Substitutions in a minibinder against an SCP2 domain

The surface this binder covers lies toward the C-terminal end of the target sequence, which comes from an SCP2 domain-containing protein of Sulfurihydrogenibium. It is a mostly helical patch, where methionine, isoleucine and leucine side chains lie among positively charged lysines and an arginine. Every statement about binding here rests on computed structures and rankings, not on experiment.

The target sequence is: MIDQEIKHLEELVEKINNEHKHKLNNVSEPIFLTVVLSNDSKVDVEINKHGVKILKHLEQKEFEIKNHVTISYKQLKKSLENKANIIRYLMSGKVRVKGNLKYILDVLSEL

The starting binder, 69 residues in three helices, is: SEEELLEEIREENKPIIESDKKQYKKNPEDENVKEFIEDLKEFIAEYKELGEYKLAEKLQKVLDYILSD

Co-folded model of the target and the binder:
Amino acid sequence: MIDQEIKHLEELVEKINNEHKHKLNNVSEPIFLTVVLSNDSKVDVEINKHGVKILKHLEQKEFEIKNHVTISYKQLKKSLENKANIIRYLMSGKVRVKGNLKYILDVLSEL
Amino acid sequence: SEEELLEEIREENKPIIESDKKQYKKNPEDENVKEFIEDLKEFIAEYKELGEYKLAEKLQKVLDYILSD
């Protein structure tokens, strides 16, 4: 189950880099996404103007991260199916955001 | 502040709130809206446990609006 979740995240990252990388040209600051898996383990992802990558270790300390989203894998999947779900999850506390909310939402909505 | 963030989310996303209200009237068993309503109730309770009564009240107003006629 977790192997499938990690594999799907890897496939998503590859798809974004192959198909949507041009949409990241205007990303001025990196966005960090923490995806909480079904066993509560975490996968950290960096989104920057050069692409999207899964991080082996989050290299920046938490206080240095300006734009950070925390979302469960379940809610990430539902958000990919319907982008309005991101807003519902923000209002209901299922997604946490640190940083410039409008900027983050503008970038994520393109992906 | 959390109050300002919540107000910004609400103001920027009024169409989603209106859509959920309309969908609830048409079909109260819609899974997306039903899940959102249950999640809102849970989050309101969490804010009350933390003593954040103003934030809980703002979320309660959103919930009440969606459920209203």
């Amino acid at each position: 189950m977790i192997d499938q979740e990690i594999k799907h995240l890897e496939e998503l990252v590859e798809k974004i880099n192959n198909e949507h990388k041009h949409k990241l040209n205007n990303v001025s600051e990196p966005i960090f996404l923490t995806v909480v898996l079904s066993n509560d383990s975490k996968v950290d992802v960096e989104i920057n103007k050069h692409g999207v990558k899964i991080l082996k270790h989050l290299e920046q300390k938490e206080f240095e991260i300006k734009n950070h989203v925390t979302i469960s894998y379940k809610q990430l999947k539902k958000s990919l199916e319907n982008k309005a779900n991101i807003i519902r999850y923000l209002m209901s506390g299922k997604v946490r955001v640190k940083g410039n909310l409008k900027y983050i939402l503008d970038v994520l909505s393109e992906l | 502040s959390e109050e300002e963030l919540l107000e910004e989310i609400r103001e920027e996303n009024k169409p989603i709130i209106e859509s959920d209200k309309k969908q609830y009237k048409k079909n109260p068993e819609d899974e997306n809206v039903k899940e959102f309503i249950e999640d809102l109730k849970e989050f309101i309770a969490e804010y009350k446990e933390l003593g954040e009564y103003k934030l809980a009240e703002k979320l309660q107003k959103v919930l009440d609006y969606i459920l209203s006629d």

In the starting model, binder helix 1 lies against target A84, I87, R88, M91 and L101. Helix 2 meets target K78, R88 and the stretch from M91 to K94, while helix 3 reaches target M91. In each round, a script makes a substitution in the current lead, meaning the best design so far, and we compare the variant with that lead.

1. Does the E42D variant bind the target more tightly than the starting design? No, predicted binding is essentially unchanged. Binder E42, on helix 2, forms a salt bridge with target K94. Aspartate keeps the negative charge but is one methylene shorter, and it holds no lasting contact with the target. Since the bridge disappears at no evident cost, it probably contributes little, as is common for charge pairs exposed to water. The starting design remains the current lead.

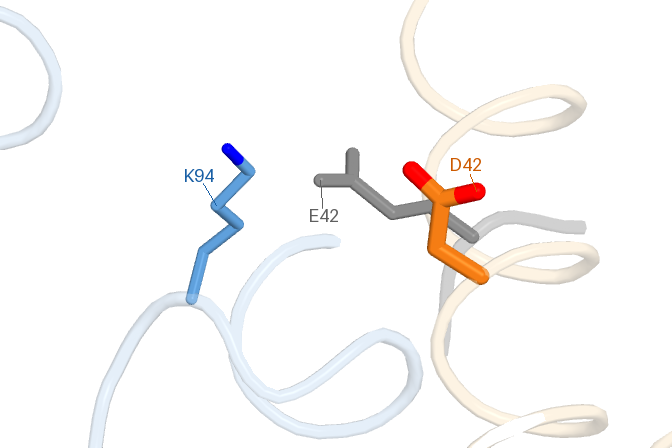
E42D is shown beside target K94, with the old side chain in gray, the new one in orange and the target residue in blue. These views use one predicted model apiece and draw its polar contacts as dashes; a bond that most other predictions lack is treated as absent in the text.

2. Is the binder improved by I9E? It appears not; predicted binding worsens. Binder I9, on helix 1, rests against target M91 and L101, both nonpolar. With glutamate there, the binder cannot be placed reliably on the target, so we have no new contacts to read. The likely difficulty is that a carboxylate must shed water to enter a greasy patch that offers little in return. We keep I9.

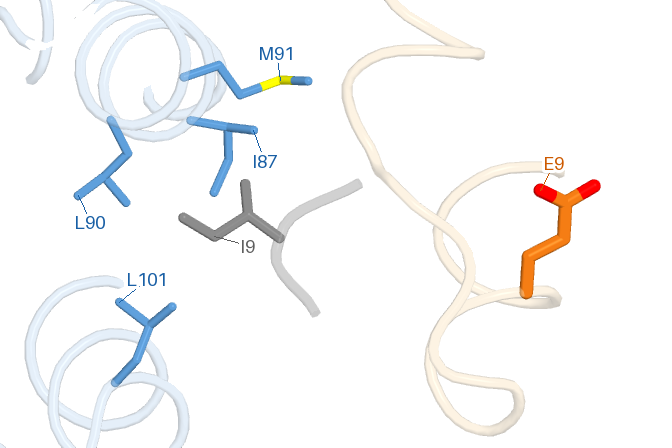
I9E is overlaid on the earlier design's pose, with target I87, L90, M91 and L101.

3. Is F36Y better, worse or the same as the current lead? Worse, by prediction. Binder F36, on helix 2, sets its ring against target R88, M91 and S92. Tyrosine adds only a hydroxyl, yet the modelled arrangement of the complex becomes uncertain. Perhaps the site lacks room, or a hydrogen-bonding partner, for a polar group at the tip of the ring. Phenylalanine stays.

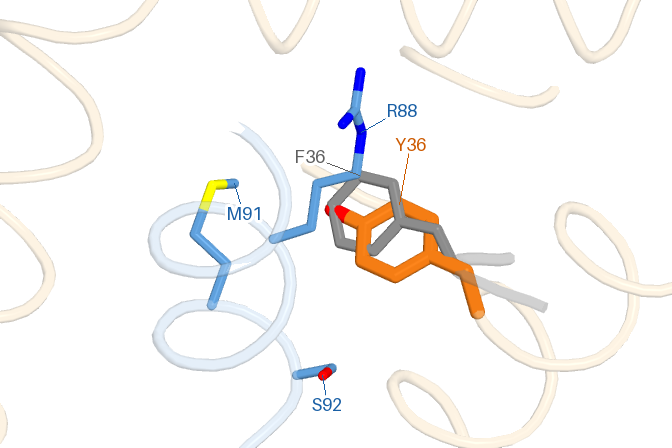
F36Y is shown with target R88, M91 and S92.

4. Does Y53D give a tighter binder than the current lead? No, computed binding stays about the same. Binder position 53 is on helix 3, and neither tyrosine nor aspartate keeps a contact with the target from there. That probably explains why so drastic a change, from an aromatic ring to a small acid, passes unnoticed. The substitution is not carried forward.

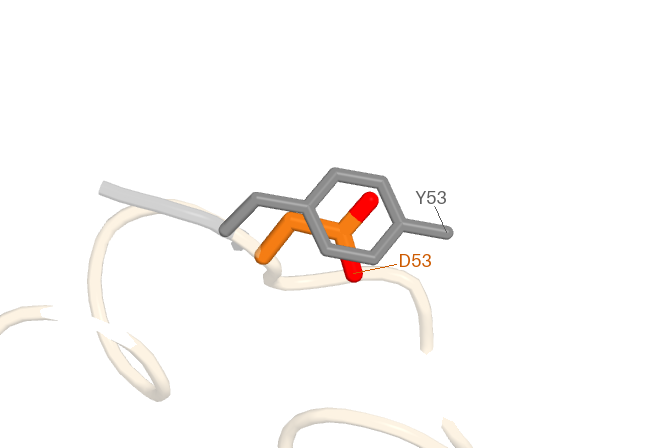
Y53D is shown with no target residue near enough to draw.

5. Does F36I improve the binder? Apparently not; modelled binding is weaker. Isoleucine is still hydrophobic, but it replaces the flat ring that lies against target R88, M91 and S92 with a shorter, branched group, and no dependable binding arrangement emerges. We can infer that being nonpolar is not enough here, and that reach and shape matter too. The current lead stands.

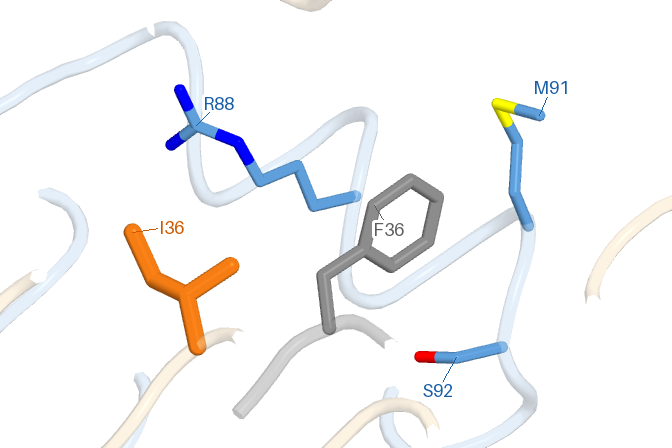
F36I appears alongside target R88, M91 and S92.

6. Where does F36T fall against the current lead: better, worse or level? It is predicted to be worse. Threonine is small and partly polar, poorly suited to covering target R88, M91 and S92, and the binder's placement is again in doubt. Taken together, tyrosine, isoleucine and threonine suggest that this spot prefers a broad ring with no polar tip. We retain binder F36.

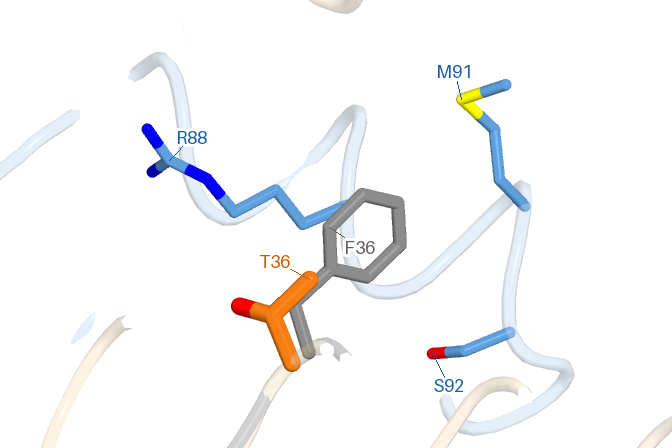
F36T is laid onto the earlier design's pose, next to target R88, M91 and S92.

7. Does the E35Q variant bind more tightly than the current lead? Yes, it is predicted to bind more tightly. Binder E35, on helix 2, makes a salt bridge with target K78. Glutamine is similar in size but neutral, and it has no persistent partner on the target. The contacts do not explain the gain, since all we see is a lost bridge. The variant with E35Q becomes the current lead.

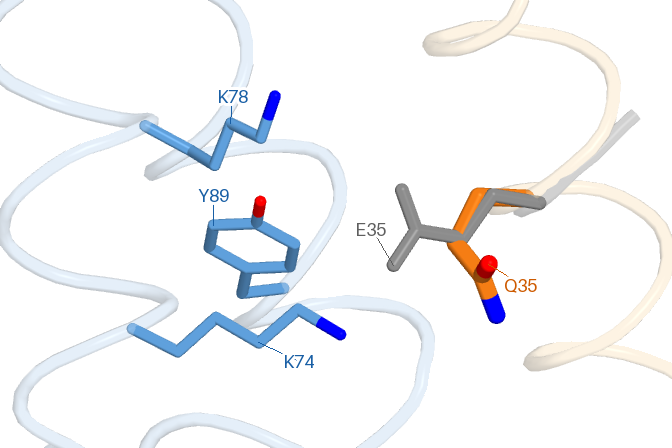
E35Q is shown with target K74, K78 and Y89.

8. Is the binder improved by N32E? It appears not; predicted binding is far worse. Binder N32, on helix 2, forms a hydrogen bond with target N85, whereas the glutamate variant yields no trustworthy model of the complex. Glutamate is longer and charged, and its carboxylate cannot donate a hydrogen bond as an amide can. Any of these differences could spoil a close polar fit, so we keep the asparagine.

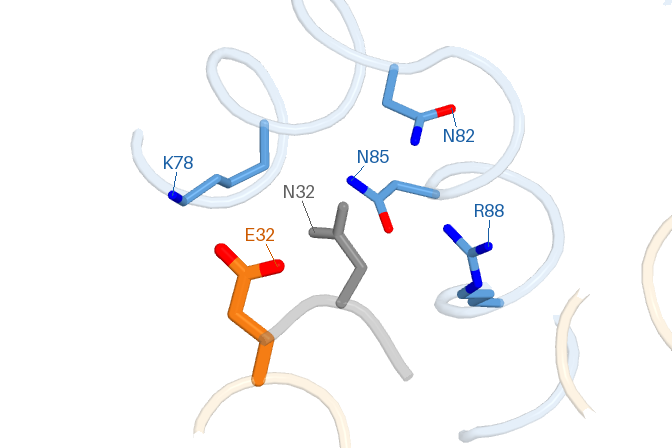
N32E is superimposed on the earlier design's pose, with target K78, N82, N85 and R88.

9. Would you expect I17Y to be better, worse or the same? Far worse, in the computed ranking. Binder I17, on helix 1, is one of the nonpolar side chains gathered around target M91. With tyrosine in its place, it is unclear how the binder sits on the target. A long, rigid ring ending in a hydroxyl may crowd a space that compact isoleucine fills comfortably. The current lead is unchanged.

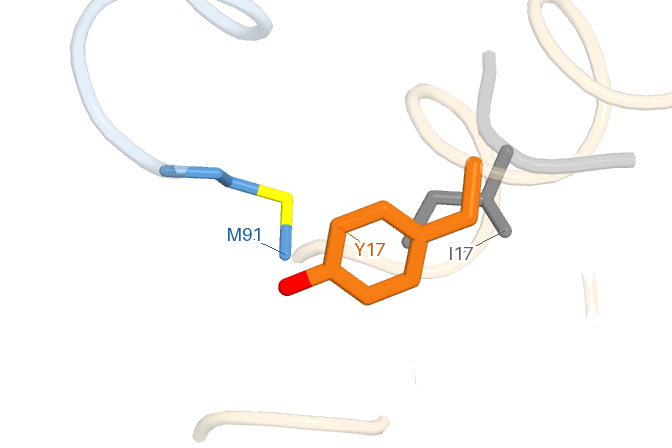
I17Y is overlaid on the earlier design's pose, beside target M91.

10. Does F43K make the binder hold the target more tightly? Yes, predicted binding is far stronger. Binder F43, on helix 2, lies against target S92 and G93, and lysine keeps only the contact with S92. Elsewhere, binder L6 and R10 come to rest on target M91, while binder F36 and L40 lose touch with target S92. Charge attraction is no obvious explanation, since the lysine forms no salt bridge with the target. More plausibly, trading a bulky ring for a flexible chain lets the binder settle differently around target M91. F43K joins E35Q in the current lead.

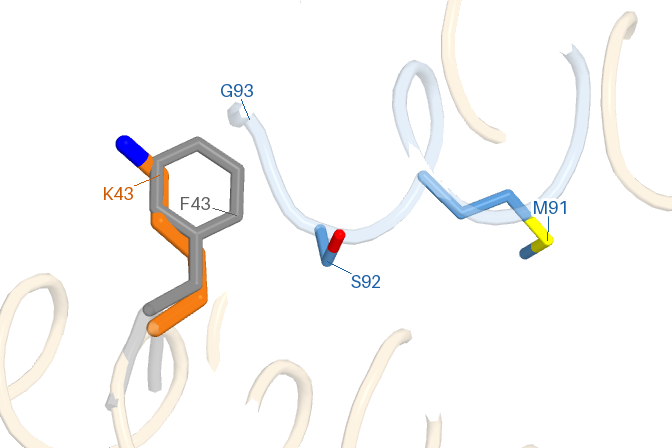
F43K is shown with target M91, S92 and G93.

11. Is this binder improved by Q35E, which restores the starting residue? It appears not; the prediction hardly moves. Binder Q35 has no stable target contact, while glutamate regains the salt bridge with target K78 and also hydrogen-bonds to target Y89 and leans against it. More contacts need not mean a better design, perhaps because stripping water from the charge offsets them. Notice, too, that glutamine's advantage from round 7 is not evident with F43K present. Q35 stays in the binder.

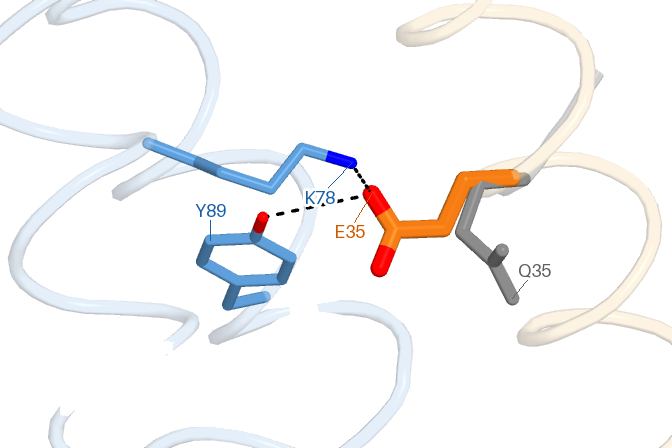
Q35E appears with target K78 and Y89.

12. Is D20Y better, worse or the same as the current lead? Much worse, by prediction. Binder D20, on helix 1, forms a salt bridge with target R88, the arginine that binder F36 also touches. Tyrosine removes the charge and adds bulk, and the variant finds no well-defined position on the target. Either change could be responsible, and this round cannot separate them. We keep the aspartate.

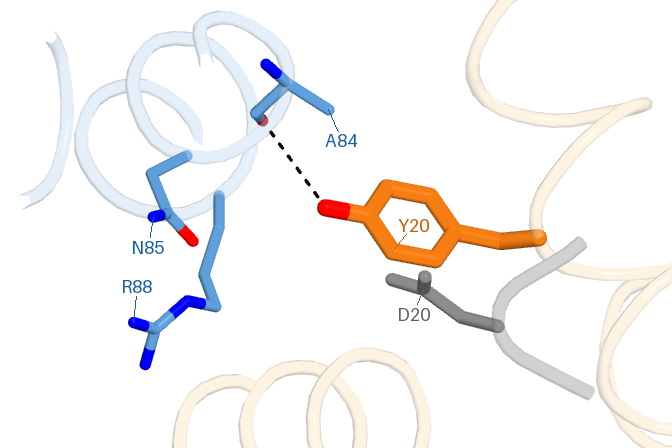
D20Y is shown with target A84, N85 and R88.

13. Does the L59M variant bind more tightly than the current lead? No, modelled binding is weaker. From binder helix 3, leucine and methionine alike only graze target M91. The visible difference is nearby, where binder V62 loses its contact with that same target residue. Leucine's branched shape may help to hold helix 3 in position, so a residue with little direct contact can still matter. Leucine is retained.

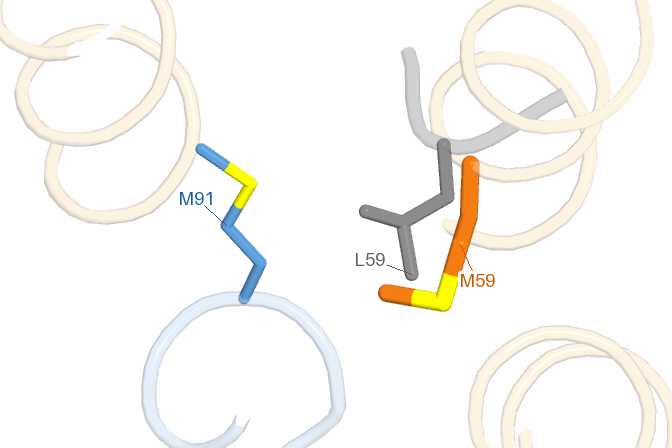
L59M is shown next to target M91.

14. Does D20L improve the binder? It seems not; predicted binding falls sharply. Leucine is much closer to aspartate in shape than tyrosine is, but it cannot form the salt bridge with target R88, and the complex again cannot be modelled with confidence. With two different uncharged replacements faring so poorly, loss of the charge pair is the simplest inference, although both are also larger than aspartate. Binder D20 stays.

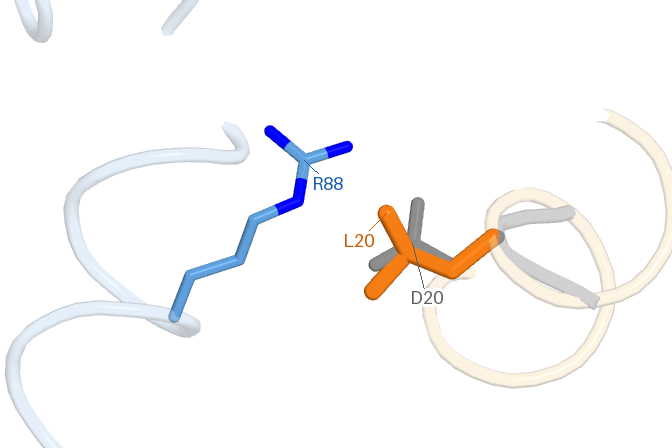
D20L is laid onto the earlier design's pose, beside target R88.

15. What about N13G: better, worse or the same? Better, according to the prediction. Binder N13, on helix 1, presses against target I87, which glycine only brushes. Meanwhile binder L5 gains contact with target V97, binder E12 gains target K102 and L105, and binder R10 leaves target M91. Glycine usually costs a helix some stability, but here removing the side chain may let helix 1 lie closer to the target. The current lead now carries N13G as well.

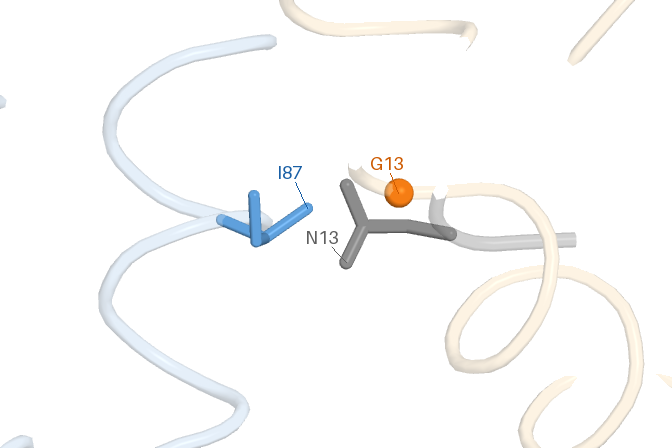
N13G is shown with target I87.

16. With G13 in the binder, does Q35E give tighter binding? No, computed binding is essentially unchanged. Glutamate once more pairs with target K78, where glutamine makes no sustained contact. In none of the backgrounds we have seen does this salt bridge bring a predicted advantage, and the current lead keeps its glutamine.

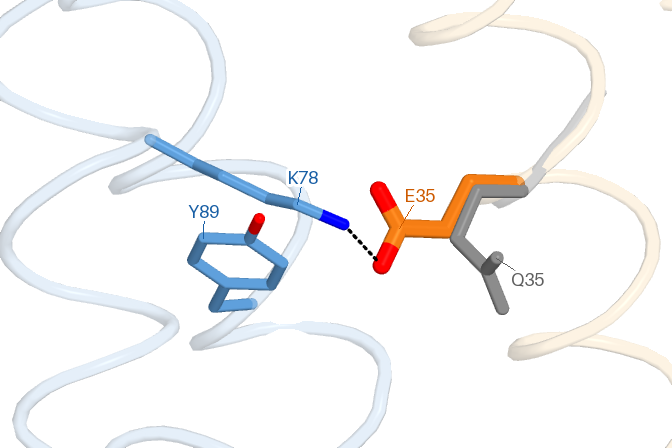
Q35E is drawn beside target K78 and Y89.

17. Is the binder improved by E12D? It appears not; predicted binding is much weaker. In the current lead, E12 on helix 1 lies along target K102 and L105, whereas the aspartate variant has no convincing placement. The charge is the same, so the loss probably reflects shorter reach, or aspartate's poorer fit in a helix, especially next to a glycine. Compare round 1, where the same exchange at another position makes little difference. We keep binder E12.

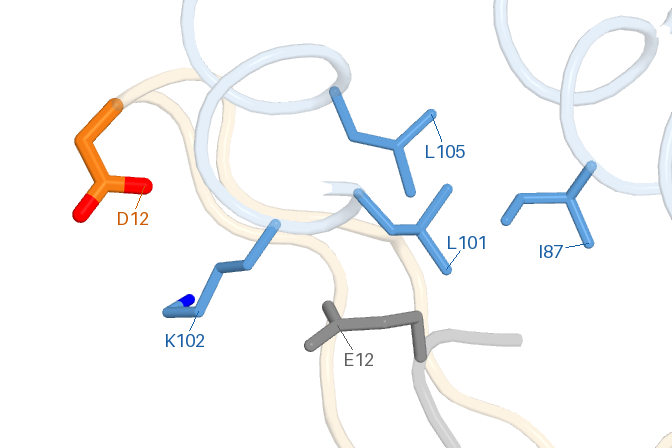
E12D is superimposed on the earlier design's pose, with target I87, L101, K102 and L105.

18. Is D69N better, worse or the same as the current lead? About the same, by prediction. Binder D69 sits in the loop at the end of the chain, and neither it nor asparagine engages the target consistently. Removing a charge there seems to leave the interface undisturbed, and the substitution is not adopted.

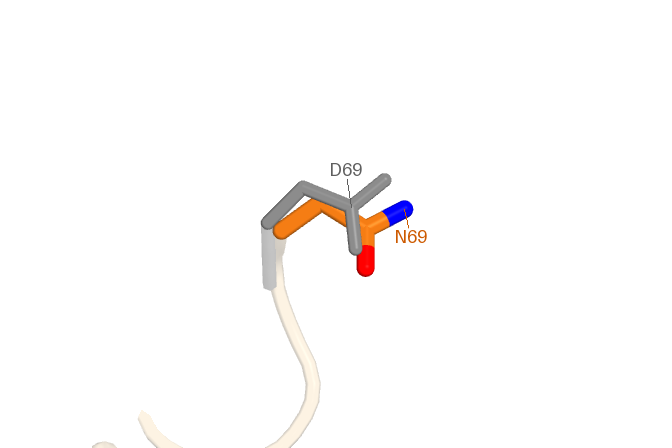
D69N is shown with no target residue close enough to include.

The best design overall carries N13G, E35Q and F43K. Its predicted binding is far better than that of the starting design, and its interface is modelled with confidence.

Its sequence is: SEEELLEEIREEGKPIIESDKKQYKKNPEDENVKQFIEDLKEKIAEYKELGEYKLAEKLQKVLDYILSD

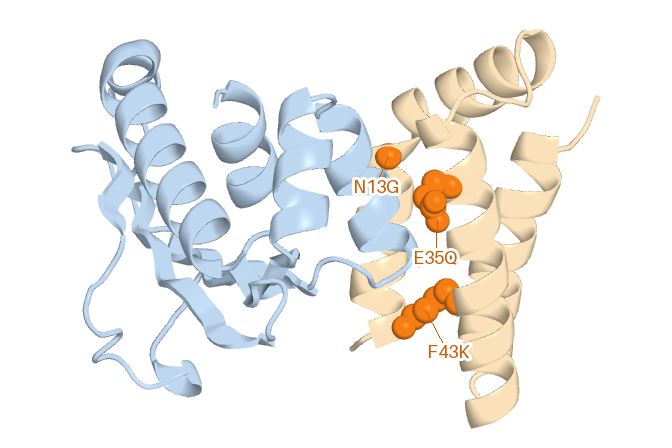
The whole final complex is shown with the target in pale blue, the binder in pale orange and the side chains that differ from the start as orange spheres.

So what does this target want from a binder? The predictions favor a close nonpolar fit around target M91, supplied by binder I9, I17, F36, L59 and V62, with binder I16 covering target A84 and I87 nearby. Among the residues tried in the binder, they prefer isoleucine at 9 and 17, phenylalanine at 36 and leucine at 59. Around that core, they favor an aspartate at binder position 20 for target R88, an asparagine at 32 for target N85, and the full length of glutamate at 12 for target K102 and L105. They also prefer glycine to asparagine at binder position 13 and, strongly, flexible lysine to phenylalanine at 43.

And what should a binder avoid? The predictions count against an acid at 9 or 32, a bulky ring at 17, a hydroxylated or smaller side chain at 36, a shorter acid at 12, and a larger, uncharged residue at 20. They give no reason to chase every salt bridge: the one with target R88 appears important, but the one with target K94 seems dispensable, and near target K78 a neutral glutamine is predicted to serve at least as well as glutamate.